Nanobody mutations against the helix and sheet surface of an ABM domain protein

The surface this nanobody covers lies where helices meet the beta sheet of its target, an ABM domain-containing protein from Actinomycetota. The strands offer small, aliphatic and aromatic side chains, while the adjoining helical stretch mixes hydrophobic residues with polar and charged ones. All structures here were modelled, and every statement about binding is a prediction from those models, not a measurement.

Target sequence: MGSAFVVRYQTTQESAGENEKLVEAVFAELAREQPGGLSYASFKLDDGVSFVHVGVVEGDGNPLAASAAFHEFQRGIRERAPEGPVPSGATLIGSYGFSSDHNGNERQETDR

Starting nanobody: EVQLVESGGGVVQPGRSLRLSCAASGFTLRDYEMHWVRQAPGKGLEWIGNINPGGRISYNPSLKSLVTISRDDSTNTLYLQMNSLRAEDTAIYYCAKGGSNSPRAWEGLWNMYWGKGTLVTVSS

Backbone model:
């Protein structure tokens, strides 16, 4: 069972756009590199300045540690979010439809 | 108080080797994921690699043949050995404290503590 995380923070209004671009760069890198052992999503809340990141890391490594885009994102985060990110450990108790599967139902497997 | 002090930088000729040190205080280094990251002039950050509390080392694939990360638990010191240095290895080199020795090692990645860095200039 992997480790789950929930991280919330609020940017300044001025830096919310930059923060969103940096987050998008992380996901673009992940899409290219496709590391195993990470499930991850990020949300910008409707207030336009709050962000929530959620994920599960399998095993003892963390693929985000190797991400250049993630290090760029976090390098300036204290200036963008003066009160800083608030990470919380979590337990994944369920998930559904979180990632797109364009041929999704053909991959449904049951363990008999 | 957590402190990370990098040392060993300086001017070095191409082709030579250099070992950087990161002396840690205020925490037990082997209990945390520790990282090396560099920034070349005018460029973004480039992750070099890490060592986790269990001693497993991971490298940026682009640098893996050029660098070796190690630590000495008795002196609470992290090392970066760099070989066959090139001009493009000119950068400020940082050590950084990441996640703890727990299943939640990822927590530290969101608020990594960075040293002040040591400058390496590879020049003839």

Numbering runs sequentially along each chain, without an antibody scheme. Each mutant was made from, and compared with, the best design at that point, called the parent.

L109->D with W110->L, both in CDR3, reduced predicted binding. In the parent, L109 lay against target N62, L64, A65 and F70, and W110 nestled among target V7, H53, F70 and F73. The mutant could not be placed reliably. A new charge and a smaller side chain probably suited this largely hydrophobic patch poorly, though their effects could not be separated.

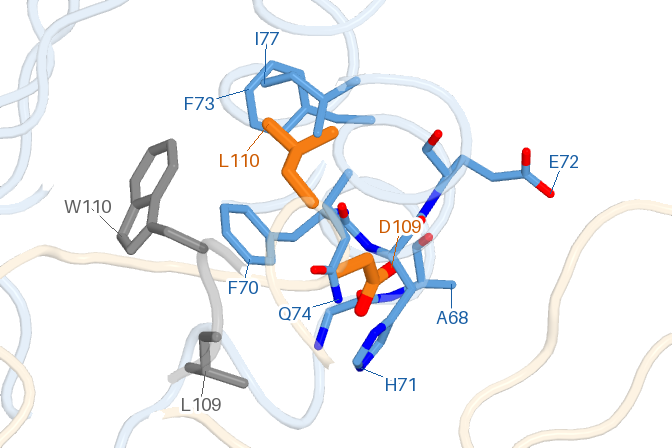
L109->D and W110->L overlaid on the parent's pose near target F70, H71 and F73, with old side chains gray, new ones orange and target residues blue. Dashes in these pictures mark polar contacts in a single prediction; the text goes by what most predictions agree on, which may be fewer bonds.

With W106->G and L109->G in CDR3, predicted binding was essentially unchanged. W106 had covered target F5, P87, S88 and G89, whereas G106 only grazed A4, F5 and G89, and G109 kept just a light touch on target N62 and F70. Neither large side chain seemed essential in this background. The starting design stayed the parent.

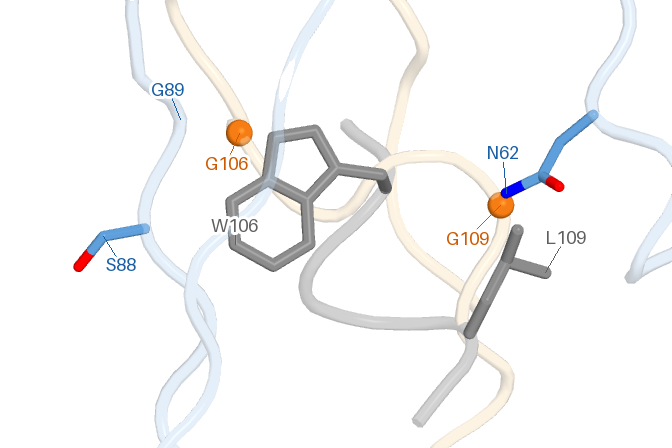
W106->G and L109->G near target N62, S88 and G89, with the parent overlaid on the mutant's pose.

N111->K in CDR3 left predicted binding about the same. The asparagine had skimmed target Q74, R78, P85 and P87, and the lysine rested more firmly against P87. That contact brought no clear benefit, and the mutant was set aside.

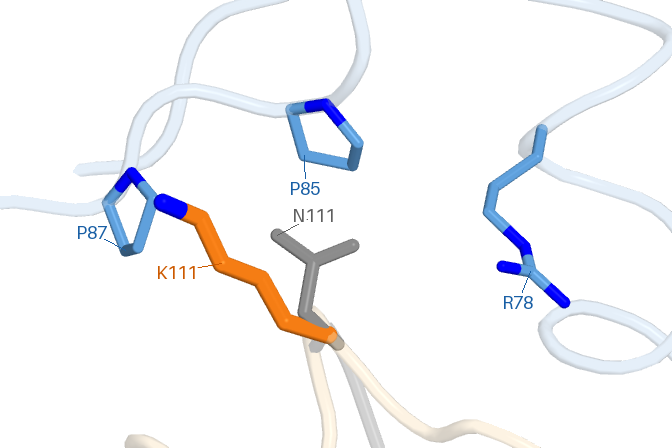
N111->K beside target R78, P85 and P87.

Pairing N52->T in CDR2 with R104->T in CDR3 made no real difference to predicted binding. Position 52 had no lasting contact with the target as either residue. R104 had leaned on target G89, and the shorter threonine gave that up, suggesting that this contact contributed little.

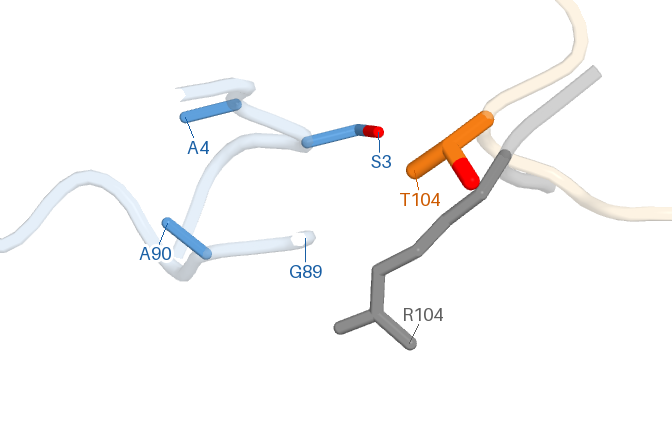
R104->T near target S3, A4, G89 and A90.

For the CDR3 pair W110->S and M112->H, predicted binding was reduced. The parent's W110 sat among target V7, H53, F70 and F73, while M112 lay along the helix at target H71 and Q74. No dependable pose emerged for the mutant. Serine would cover little of the surface that an indole does, but the histidine may also have contributed.

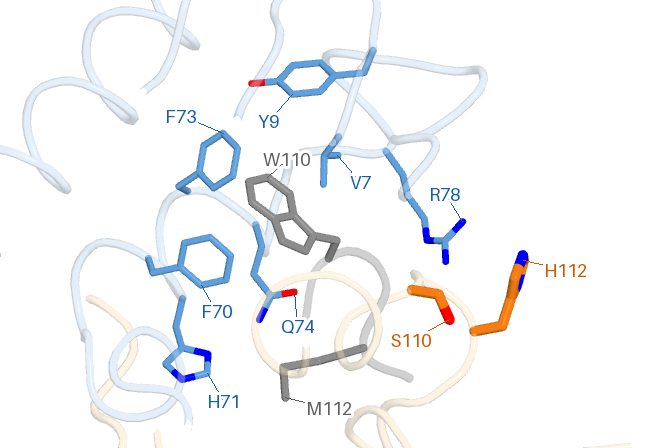
W110->S and M112->H overlaid on the parent's pose near target V7, F70, H71, F73 and Q74.

E33->N in CDR1 and N50->I in CDR2 together left predicted binding effectively unchanged. Both original residues only brushed target A65, and neither replacement touched the target consistently. These positions appeared too peripheral for the lost charge or added hydrophobicity to matter.

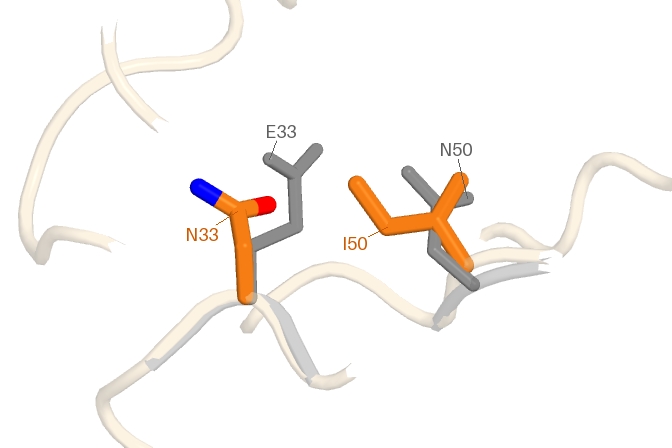
E33->N and N50->I, with the parent overlaid on the mutant's pose and no target residue near enough to draw.

On its own, W110->Q reduced predicted binding. The tryptophan's seat against target V7, H53, F70 and F73 gave way to a complex with no well-defined arrangement. This isolated position 110 as important, probably because a flexible polar amide cannot replace a broad ring among nonpolar and aromatic neighbours.

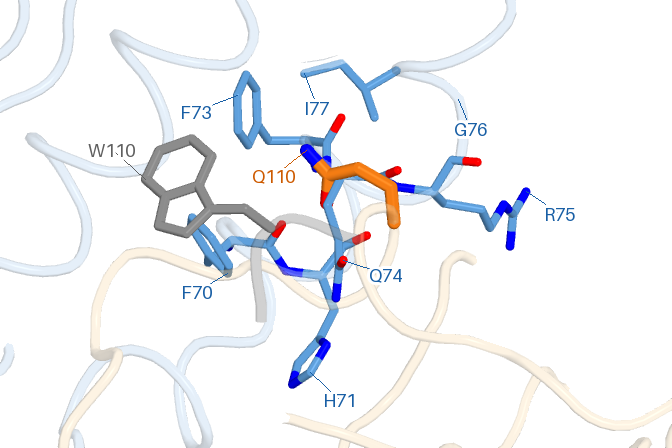
W110->Q overlaid on the parent's pose near target F70, F73, Q74 and I77.

After R56->F in CDR2 and W106->L in CDR3, predicted binding stayed roughly level. R56 had formed a salt bridge with target D60, and phenylalanine found no regular partner. Position 106 kept target F5 but traded P87, S88 and G89 for S3, V57 and N62, while binder E107 gained a hydrogen bond to the target G89 backbone. The salt bridge was apparently either dispensable or offset by the new contacts.

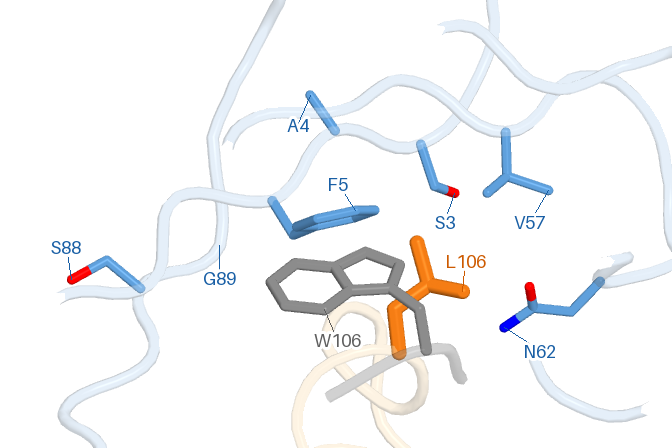
W106->L among target S3, F5, V57, N62 and G89.

Combining R104->N and W110->S in CDR3 reduced predicted binding. R104 had touched target G89 and W110 the aromatic patch around target F70 and F73, but the mutant's placement was too uncertain to assign contacts. Since losing R104 had been tolerated earlier, losing the tryptophan was the likelier cause.

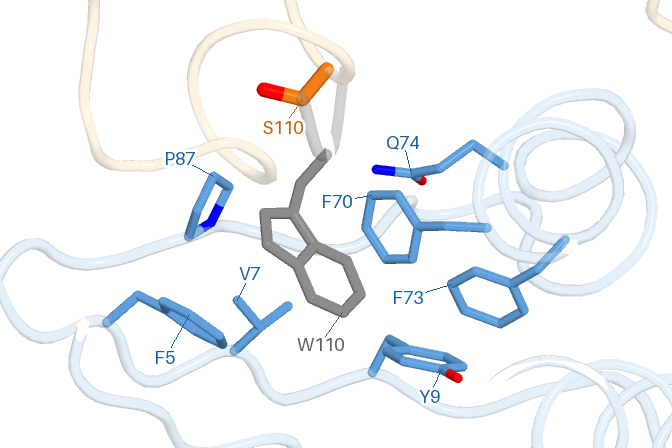
W110->S near target V7, Y9, F70 and F73.

The single mutation W110->N gave reduced predicted binding. The model no longer settled on a trustworthy pose. As with glutamine, a small amide that favors hydrogen bonding was presumably a poor substitute for the indole against target V7, F70 and F73.

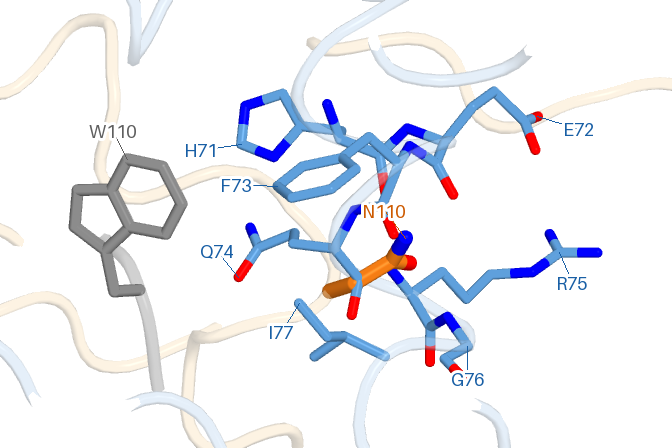
W110->N overlaid on the parent's pose near target H71, F73, Q74 and I77.

M112->D in CDR3 greatly improved predicted binding. Where methionine had rested on target H71 and Q74, aspartate met target R78 and P85 and formed a salt bridge with R78. Binder Y113 also gained a hydrogen bond to R78, and framework W114 came against target Q74. Framework L45 lost its backbone hydrogen bond to target E72, and W47 its contact with target A66. Pairing the arginine with an acid, along with the neighbouring gains, seems to have outweighed those losses. This mutant became the parent.

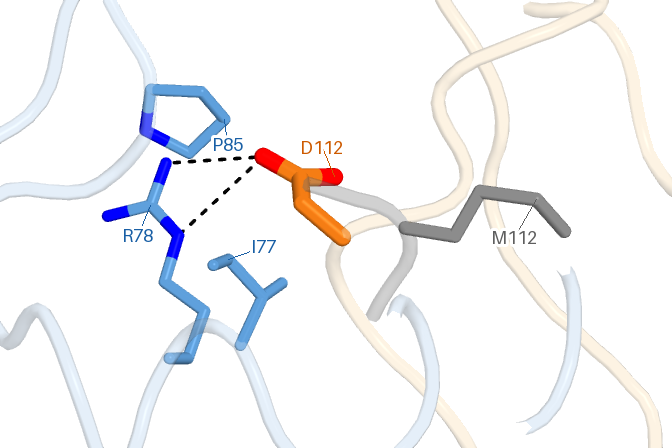
M112->D beside target I77, R78 and P85, with the previous parent overlaid on the mutant's pose.

With W110->F and N111->G in CDR3, predicted binding was sharply reduced. In the parent, W110 contacted target V7, H53, F70, F73 and P85, and N111 lay against target Q74. The mutant had no reliable pose. Phenylalanine is aromatic but smaller than tryptophan and lacks a side-chain hydrogen bond donor, while glycine may have loosened the loop. Either or both could have been responsible.

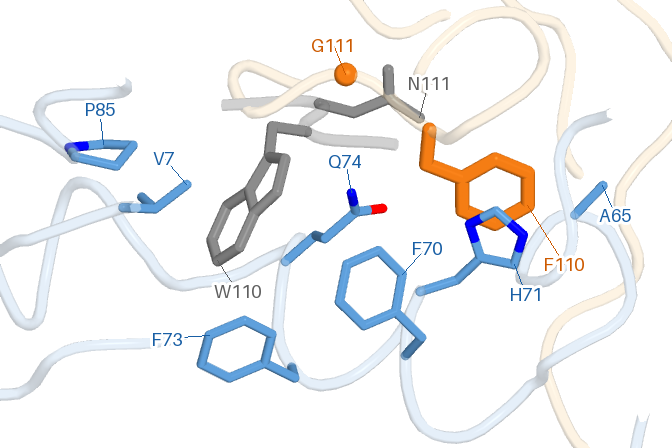
W110->F and N111->G overlaid on the parent's pose near target V7, F70, F73, Q74 and P85.

A105->P and E107->L, both in CDR3, improved predicted binding. E107 had no stable partner, whereas leucine lay across target P87, S88 and G89, a stretch of strand that plausibly suited a nonpolar side chain. A105 had only grazed target S3, and proline made no steady contact, so any benefit from it may have come through loop shape. Binder R104 gained a hydrogen bond to the target A90 backbone. Target Q74 gained contact with W110 and a hydrogen bond to the N111 backbone, while losing one to the L109 backbone. Both mutations were carried forward, their separate contributions unknown.

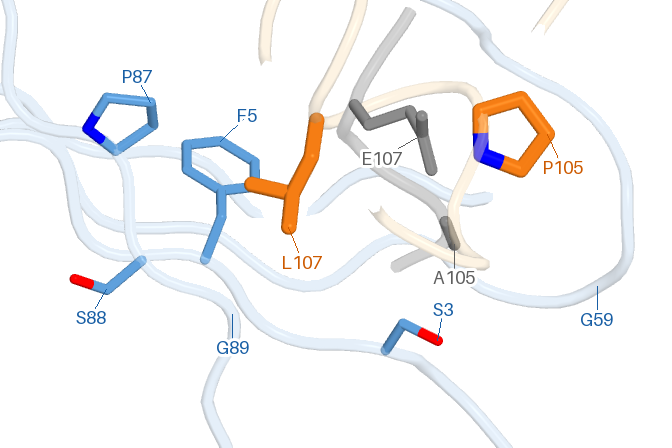
A105->P and E107->L near target S3, F5, P87, S88 and G89.

The CDR3 mutant carrying L109->F and W110->Y showed reduced predicted binding. F109 kept the leucine's contacts with target L64, A65 and F70, adding N62 and a backbone hydrogen bond to Q74. Y110, however, only brushed target Q74 and no longer reached V7, H53, F70 or F73. Vacating that patch probably caused the loss, but it was unclear whether the tyrosine itself or its bulkier neighbour was to blame.

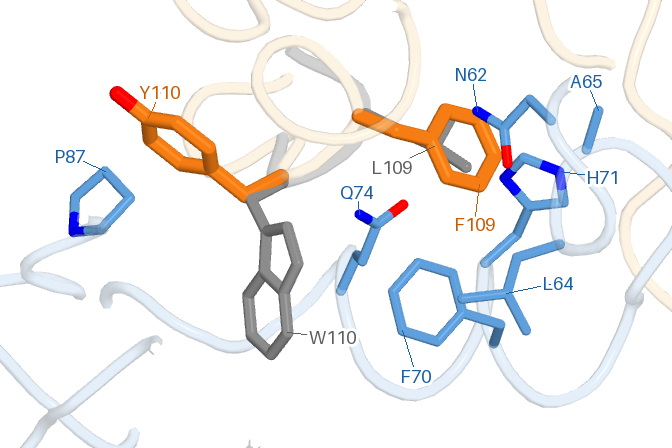
L109->F and W110->Y near target N62, L64, A65, F70 and Q74.

L107->E with D112->M, restoring the starting residues at both CDR3 positions, strongly reduced predicted binding. Glutamate barely reached target G89, where leucine had covered P87 through G89. Methionine returned to target H71 and Q74, with a backbone hydrogen bond to Q74, but gave up P85 and the R78 salt bridge. The result agreed with the earlier gains without showing how much each reversal cost.

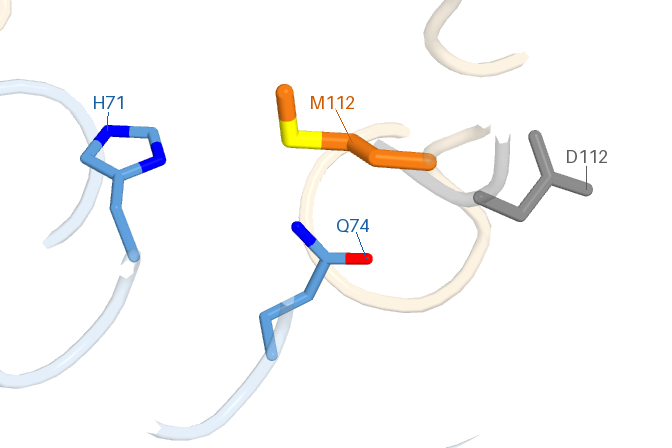
D112->M beside target H71 and Q74, with the parent overlaid on the mutant's pose.

When G99->L and N111->K were made together in CDR3, predicted binding improved. Glycine had offered no consistent contact, while leucine reached the nonpolar rings of target P85 and P87. K111 kept the backbone hydrogen bond to target Q74, lay along that residue and added a hydrogen bond to target H71. Binder W110 gained target Y9, although L107 left target S88 and G89 and R104 lost its bond to target A90. N111->K alone had been neutral, but in a different parent, so the gain could not be assigned to leucine alone. This mutant became the parent.

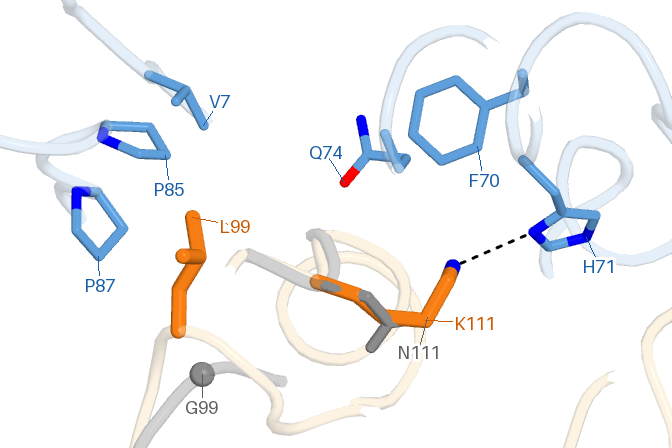
G99->L and N111->K near target H71, Q74, P85 and P87.

L99->G together with D112->R in CDR3 reduced predicted binding by a wide margin. These mutations removed the leucine that covered target P85 and P87 and the acid paired with target R78, and no credible pose remained. An arginine facing R78 would be expected to repel it, though the lost leucine may have mattered too.

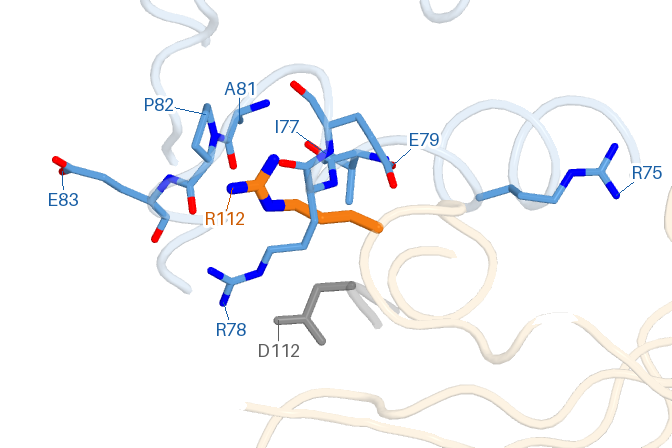
D112->R overlaid on the parent's pose near target R75, I77, R78 and E79.

For W110->I and Y113->Q in CDR3, predicted binding was greatly reduced. W110 had been surrounded by target V7, Y9, H53, F70, F73, Q74, I77 and P85, of which isoleucine retained only I77. Y113 had lain against target R78 and hydrogen bonded to it, whereas glutamine made no lasting contact. The binder shifted, bringing P105 onto target S3 and F5 and breaking the hydrogen bond from framework Y94 to target R75. Both the aromatic patch and the R78 site were probably left poorly satisfied.

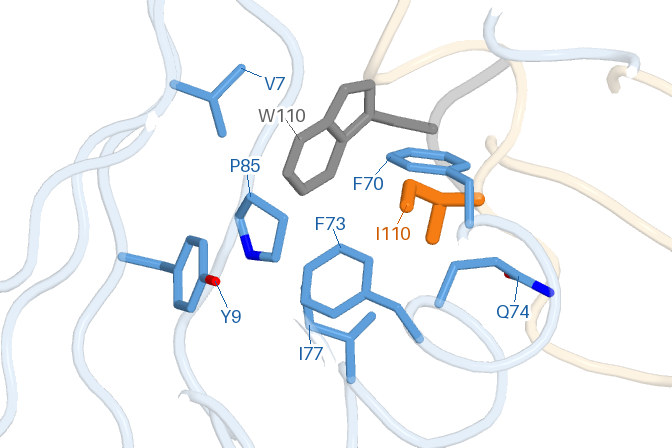
W110->I among target V7, Y9, F70, F73 and I77.

W110->Y alone left predicted binding about unchanged. Tyrosine kept the tryptophan's contacts with target V7, H53, F70, F73 and Q74, lost Y9, I77 and P85, and formed hydrogen bonds to target Y40 and H53. Those bonds may have compensated for the smaller ring. Tyrosine could therefore occupy this site, although it had not done so beside F109 in an earlier parent. The parent, with W110, was retained.

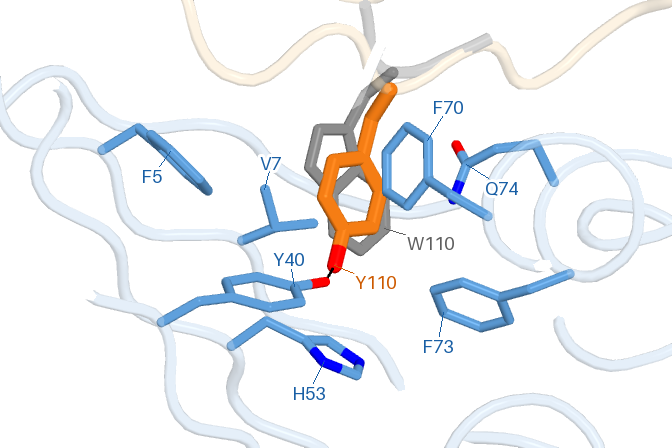
W110->Y among target V7, Y40, H53, F70 and F73.

The best design overall carried G99->L, A105->P, E107->L, N111->K and M112->D. Its predicted binding was greatly improved over the start, and its interface was modelled with confidence.

Final nanobody: EVQLVESGGGVVQPGRSLRLSCAASGFTLRDYEMHWVRQAPGKGLEWIGNINPGGRISYNPSLKSLVTISRDDSTNTLYLQMNSLRAEDTAIYYCAKGLSNSPRPWLGLWKDYWGKGTLVTVSS

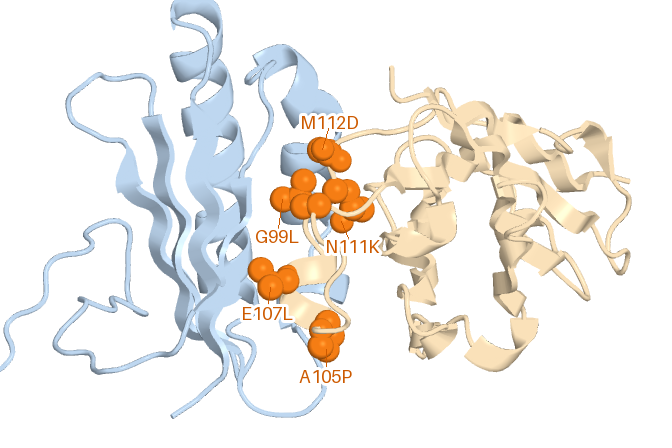
The whole final complex, with the target pale blue, the binder pale orange and side chains that differ from the start as orange spheres.

The predictions favor a binder whose CDR3 seats a large aromatic residue at position 110 against target V7, H53, F70 and F73. Tryptophan served throughout, and tyrosine matched it in one background. They also favor aspartate at binder position 112 opposite target R78, the only single mutation to give a large gain, with Y113 alongside to hydrogen bond to the same arginine.

Around those anchors, the models favor leucine at binder position 99 over target P85 and P87, together with K111 at target H71 and Q74, and leucine at 107 against the strands, together with P105. Each of those gains was shown only for the pair. The framework completed the modelled interface, with Q39, L45, W47, Y94 and W114 lining the target's helical face from A65 to R75, though none of these was mutated. Binder positions 33, 50, 52, 56, 104 and 106 tolerated the replacements made in the starting design when W110 was kept, and 109 tolerated glycine.

The predictions argue against small polar residues at binder position 110 and against giving up the acid at 112, whether for methionine or a positive charge. Aliphatic residues and phenylalanine at 110 also fared poorly, though only tested alongside other mutations. Changing 110 together with an immediate neighbour reduced predicted binding every time it was tried.